# Side-chain changes in a minibinder against a phage-related protein

The starting design is a 63-residue minibinder that lays two helices and a C-terminal loop against its target, a phage-related protein from Actinomycetota.

Target sequence: MRGNEKPIRWVGSALDDLRDLPGDAQTDLGYQLDRVQQGLDPDDWKAMKEVGAGCREIRVRTPDGAFRTFYVARFGEVVYVLHCFQKKTQKTSKSDIDLGRRRYKAADAHAKEK

Starting binder sequence: MLSEREFRRIRREFERSYLRAARLEREGKVSPREMERLRRETRALLELLLVPGPPAGARSRIE

Predicted structure:
């Protein structure tokens, strides 16, 4: 029997972001988020301090390209998914970082509610 | 709408389906057509998990 798992909360349109990606990217990222819900680390991830403290970037690659998910789980018993996107250059685009920052602030505010 | 128990059951099924497909792909012993079928099956399970709707506390959307 599996242990306790954290629920996911999709910040803003983050679920739509995931659904807009190619199918293999959706299943790869979905599997990594399942690991995070169980308290495990993603198989491949990077700290994303420019988005916010405790934010991580899940990293997957498919034949269609490189895909990323920003999430934060340090606020409590919830995994906040901030943004899912295809990385089209070596650097994460400013628009993706800025969107992550805005949604990070929303997640932080939500986590402070009781 | 999925109950919390049904949601957990489908998530486990998704995990098993994903891992099976990944293993078979790595081993290279199944046809491209069978691999596509397995990927579609995994995708279908994921779609059940992504439908908005509450089991309490399992998934929610924040604006």
């Amino acid at each position: 029997m599996r242990g306790n798992e954290k629920p996911i909360r999709w910040v803003g349109s983050a679920l739509d972001d995931l659904r807009d990606l190619p199918g293999d990217a959706q299943t790869d990222l979905g599997y990594q988020l399942d690991r995070v819900q169980q308290g495990l680390d993603p198989d491949d991830w990077k700290a994303m301090k420019e988005v916010g403290a405790g934010c991580r970037e899940i990293r997957v690659r498919t034949p269609d390209g490189a895909f990323r998910t920003f999430y934060v789980a340090r606020f409590g018993e919830v995994v906040y998914v901030l943004h899912c996107f295809q990385k089209k250059t070596q650097k994460t685009s400013k628009s993706d970082i800025d969107l992550g920052r805005r949604r990070y602030k929303a997640a932080d505010a939500h986590a402070k509610e009781k | 709408m999925l109950s919390e128990r049904e949601f957990r059951r489908i998530r486990r099924e998704f995990e098993r389906s994903y891992l099976r497909a990944a293993r078979l792909e790595r081993e290279g012993k199944v046809s491209p057509r069978e691999m596509e079928r397995l990927r579609r099956e995994t995708r279908a399970l994921l779609e059940l998990l992504l439908v908005p709707g509450p089991p309490a506390g399992a998934r929610s959307r924040i604006e």

Binder F14, Y18 and L19 on helix 1, with T42, R43 and L46 on helix 2, gather around the target helix bearing T27 and Y31. Binder R11 and E15 form salt bridges nearby, while the loop runs alongside target W10.

All structures are computed rather than measured, and each mutation's effect is inferred from how a predictive model rates the interface. Every trial is compared with the reference, the best design so far.

## Trial 1: E15A

E15A is predicted to impair binding severely. Binder E15 pairs with target R2, although it also lies near the like charge of target D34. Alanine removes both interactions, and the binder can no longer be placed reliably, suggesting that the salt bridge matters in this sequence.

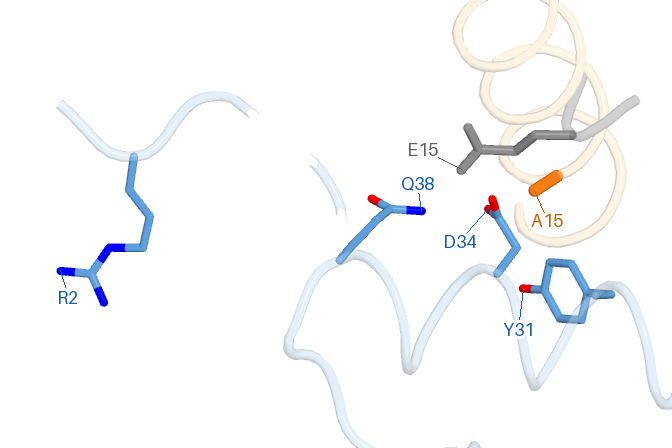
E15A beside target R2, Y31, D34 and Q38, with the old side chain gray, the new one orange and target residues blue. Only one of the repeated predictions is pictured each time, with dashes for its possible hydrogen bonds; the text counts only contacts that most of the models share.

## Trial 2: E63R

The calculation disfavors E63R. The binder's terminal glutamate has no steady partner, and arginine only grazes target G12. The binder shifts, gaining a salt bridge from its E47 to target R19 but losing the backbone hydrogen bond from its L50 to that residue, so the cost may be indirect.

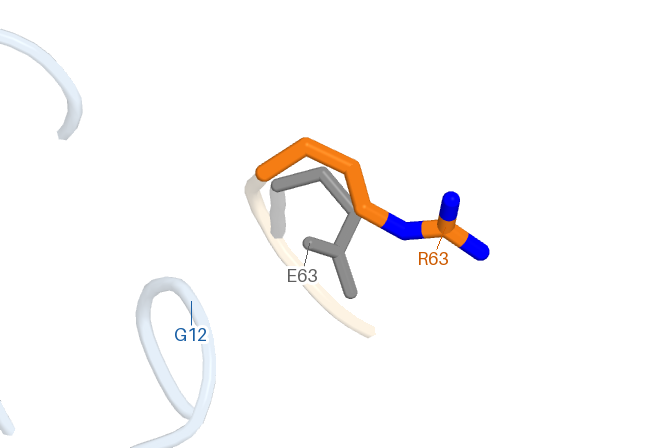
E63R with target G12.

## Trial 3: R11D

R11D brings a large predicted loss. On helix 1, R11 forms salt bridges with target E5 and D34. Aspartate would face these acids with another negative charge, a likely reason that no dependable binding mode emerges.

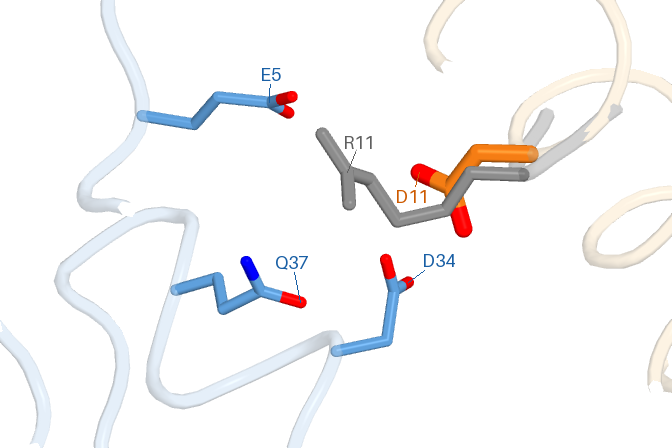
R11D laid onto the reference pose, with target E5, D34 and Q37.

## Trial 4: Y18Q

Y18Q is strongly disfavored by the calculation. Binder Y18 rests against target T27, D28 and Y31 and hydrogen-bonds to D28. With glutamine the placement becomes uncertain, probably because a flexible amide cannot replace the ring's broad surface.

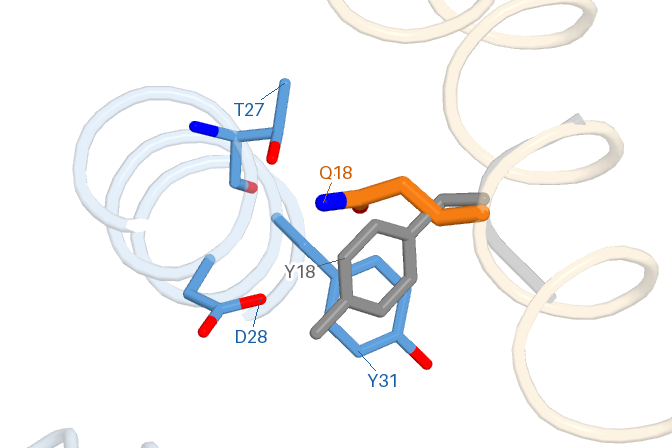
Y18Q superimposed on the reference pose, with target T27, D28 and Y31.

## Trial 5: R11G, R12P and R59M

Together, R11G, R12P and R59M give a large predicted loss. Glycine removes the bridges to target E5 and D34, proline replaces an arginine near target R2, and methionine replaces a loop residue with no regular contact. The complex is poorly defined. Lost charge pairing and a destabilized helix 1 are both plausible causes.

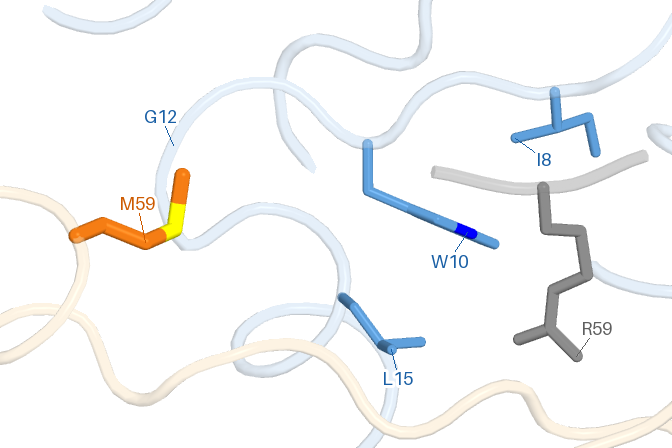
R59M laid onto the reference pose, with target I8, W10, G12 and L15.

## Trial 6: Y18I

Y18I is predicted to impair binding greatly, leaving no trustworthy pose. Isoleucine is hydrophobic, but it lacks tyrosine's flat ring and the hydroxyl available to target D28. Hydrophobicity alone appears insufficient here.

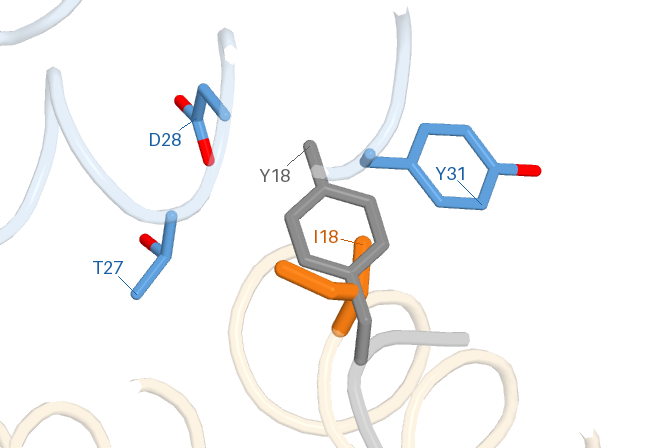
Y18I with target T27, D28 and Y31.

## Trial 7: F14L

F14L produces a predicted loss. Binder F14 covers target T27, G30 and Y31, whereas leucine meets Y31 and D34. The pose shifts, and binder L19 leaves target Y31. A flat ring probably fits better over the shallow surface that glycine leaves on the target helix.

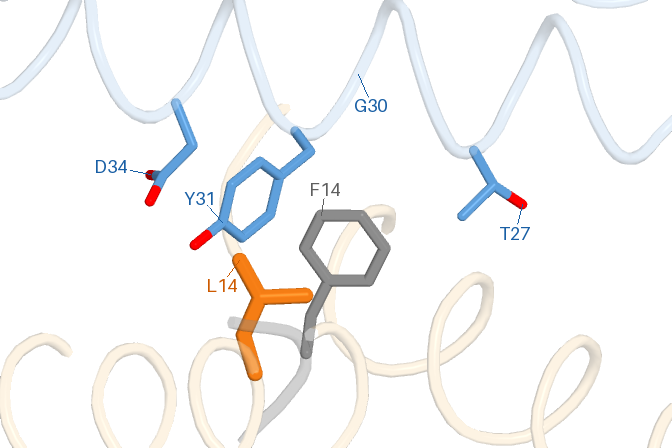
F14L with target T27, G30, Y31 and D34.

## Trial 8: R61H

R61H leaves predicted binding essentially unchanged and is not kept. The binder loop loses its salt bridge to target D16, and histidine finds no lasting partner. Either that bridge contributes little, or a new one between binder E47 and target R19 compensates.

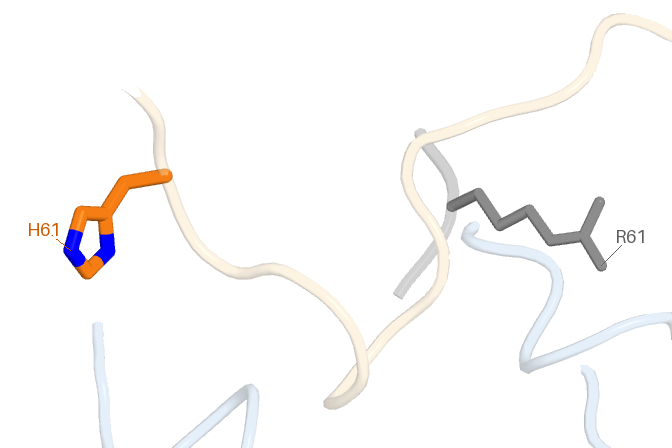
R61H, with the old binder laid onto the new pose and no target residue near enough to draw.

## Trial 9: R43P

The calculation heavily disfavors R43P. Binder R43 lies against target G23 and T27. Proline holds neither contact, and the binder adopts a different pose. Lacking a backbone amide hydrogen, proline may also distort helix 2.

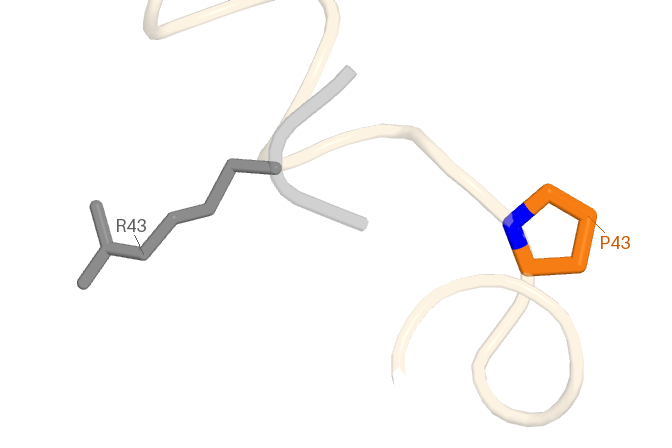
R43P, with the old binder overlaid on the new pose and no target residue within drawing range.

## Trial 10: L19F

L19F is predicted to impair binding. Both side chains touch target Y31, but the larger ring seems to nudge the binder out of register. Binder F14 loses target G30, binder L46 trades target Q26 for G30, and binder L50 loses its backbone hydrogen bond to target R19.

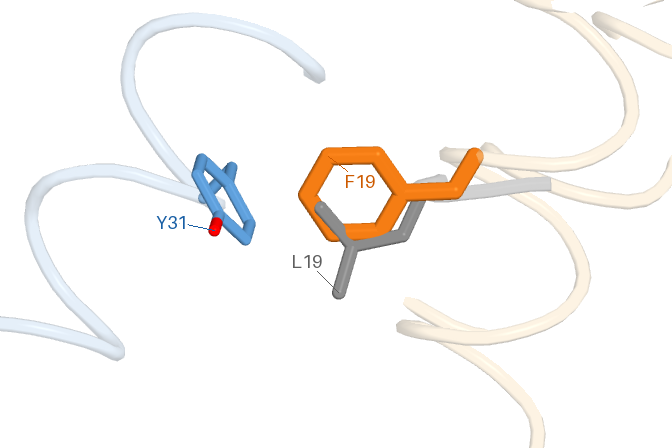
L19F with target Y31.

## Trial 11: E15A, R43K and I62V

Combining E15A, R43K and I62V causes a large predicted loss, with no reliable placement. The bridge to target R2 is removed, the side chain over target G23 and T27 changes, and the loop residue against target R9, V11, Y80 and H110 shrinks. Given trial 1, E15A could suffice to explain the result.

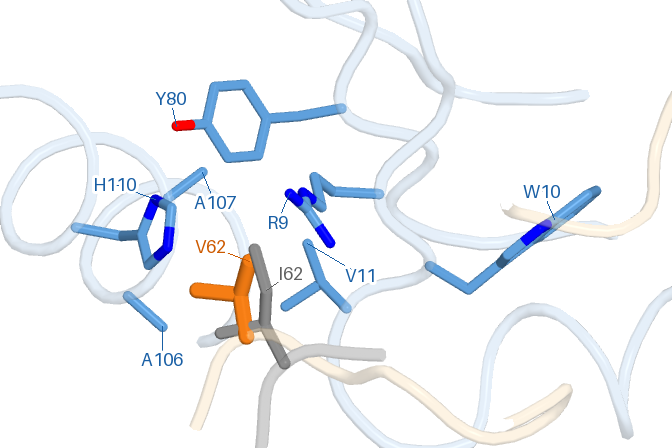
I62V with target R9, W10, V11, Y80, A106, A107 and H110.

## Trial 12: Y18V

Y18V is disfavored by the calculation. Valine retains target Y31 but gives up T27 and D28, including the hydrogen bond, again pointing to the value of tyrosine's reach. The contacts do not explain why valine fares less badly than isoleucine.

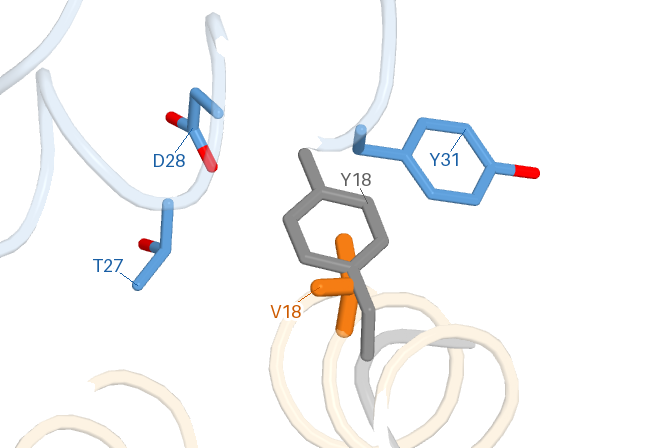
Y18V with target T27, D28 and Y31.

## Trial 13: R11E, E47D and R61K

A large predicted loss follows R11E, E47D and R61K, and the binder's position becomes uncertain. E47D shortens a side chain that skims target Q26, and R61K preserves the charge that pairs with target D16. Charge reversal beside target E5 and D34 is the likeliest cause, echoing R11D, though it is not isolated here.

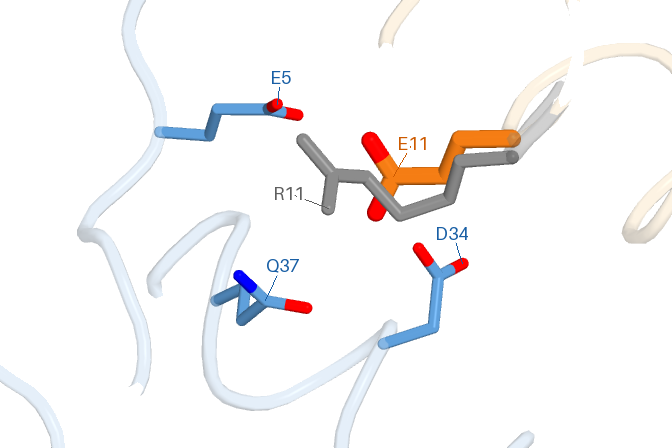
R11E laid onto the reference pose, with target E5, D34 and Q37.

## Trial 14: I62M

The calculation is indifferent to I62M, so the reference stands. Methionine keeps the packing against target R9, V11, Y80 and H110, although the pose shifts and the backbone hydrogen bonds from this position to target W10 and G12 disappear. The patch seems to accept either hydrophobic shape.

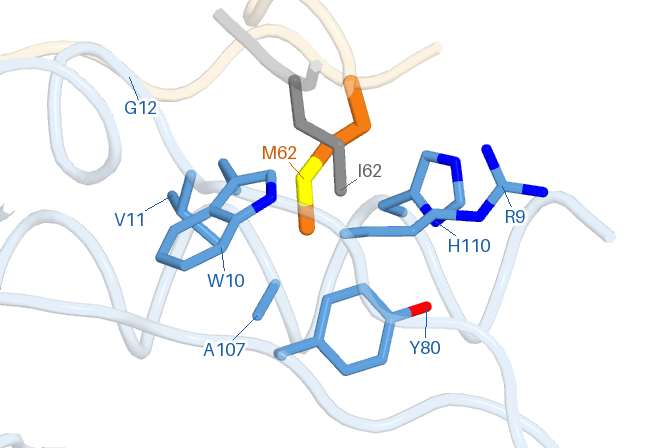
I62M with target R9, W10, V11, G12, Y80, A107 and H110.

## Trial 15: A58E

A58E is predicted to improve binding, and this variant becomes the reference. Neither residue at this loop position touches the target consistently, so the contacts do not explain the gain.

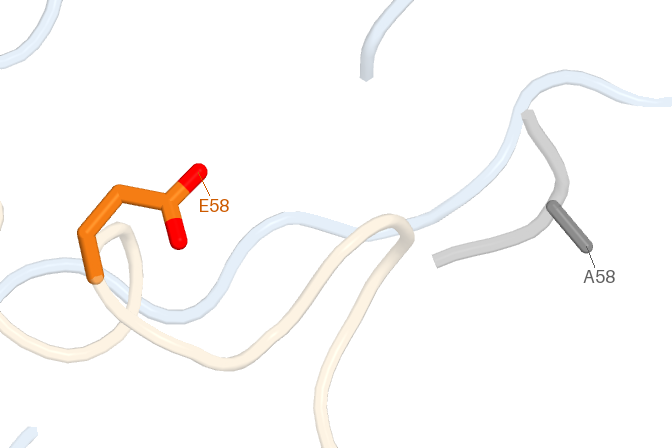
A58E, with the old binder laid onto the new pose and no target residue close enough to show.

## Trial 16: R8L, R39K and E47K

R8L, R39K and E47K together are strongly disfavored by the calculation, and no convincing pose results. The original residues make only glancing contact: R8 with target E5, R39 with target D24, and E47 with target R19 and Q26. Removing a positive charge near E5 and adding one near R19 could both contribute.

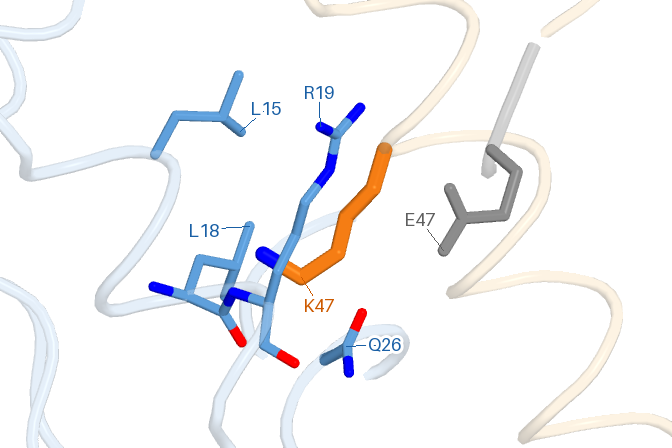
E47K superimposed on the reference pose, with target L15, L18, R19 and Q26.

## Trial 17: F7Y, E15A and R43F

F7Y, E15A and R43F yield a large predicted gain, and all three join A58E in the reference. Binder Y7 brushes target Q37, where F7 has no steady contact. Binder A15 settles against target Y31, giving up the bridge to R2 but relieving the like-charge approach to D34. Binder F43 spreads over target G23, Q26 and T27, replacing arginine's hydrogen bond to Q26 with packing.

E15A is strongly disfavored alone and in trial 11, so its effect evidently depends on the surrounding sequence. An aromatic ring over target G23 may make the salt bridge dispensable, but no single mutation can be credited.

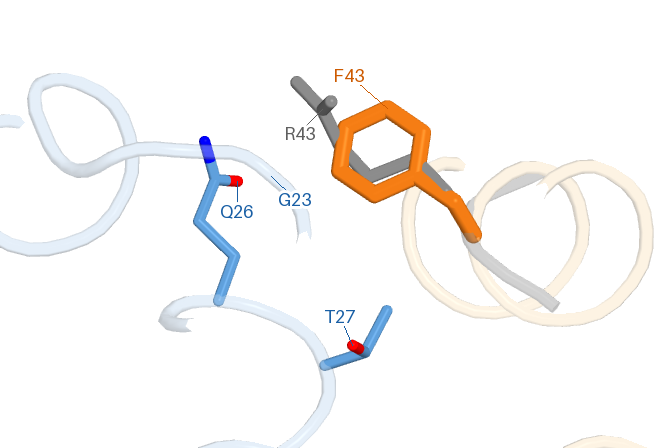
R43F with target G23, Q26 and T27.

## Trial 18: R12K

R12K makes no appreciable difference to predicted binding and is not carried forward. Binder R12 has no steady contact in this reference, and lysine only just reaches target E5. Binder R11 gains a hydrogen bond to target Q37 without evident benefit.

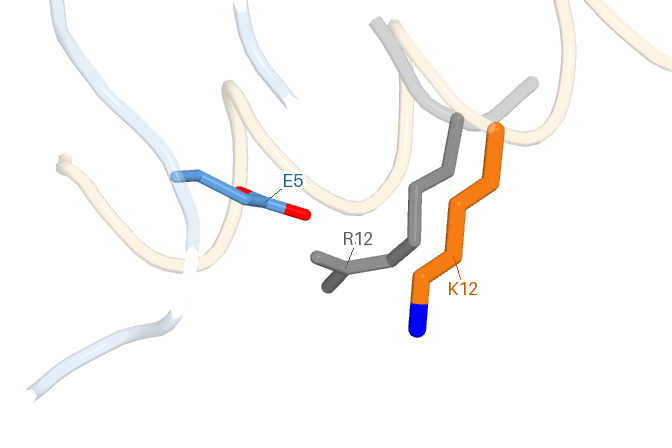
R12K with target E5.

## The final design

The best design overall comes from trial 17. It carries F7Y, E15A, R43F and A58E, has a confidently modelled interface, and is predicted to bind far better than the start.

Final binder sequence: MLSEREYRRIRREFARSYLRAARLEREGKVSPREMERLRRETFALLELLLVPGPPAGERSRIE

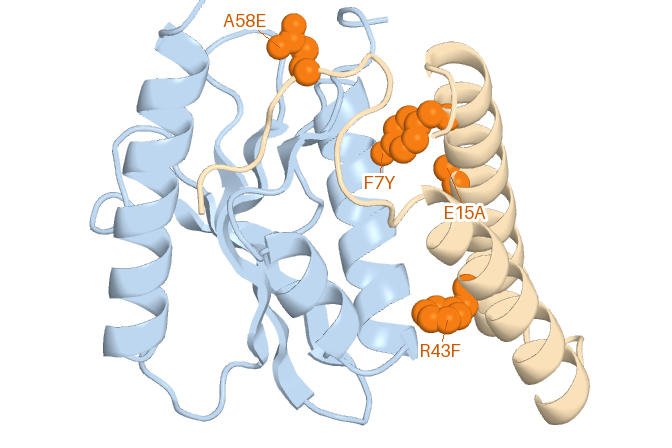
The final complex, with the target pale blue, the binder pale orange and side chains that differ from the start as orange spheres.

## What this target wants from a binder

The predictions favor aromatic surfaces along the target helix from G23 to Y31. Binder F14 covers G30, and binder Y18 combines packing with a hydrogen bond to D28. Leucine is preferred to phenylalanine at binder position 19. Binder F43 and A15 are favored in combination with Y7, in a design already carrying E58. At position 11, arginine supplies the positive charge that suits target E5 and D34.

Binder L46, L50 and I62 extend the hydrophobic contact, although only position 62 is varied, and it also accepts methionine. Binder E47 pairs with target R19, while positions 12 and 61 tolerate lysine and histidine respectively.

The predictions argue against an acid at binder position 11, smaller nonaromatic residues at 14 or 18, proline in the helices, and E15A on its own in the starting sequence.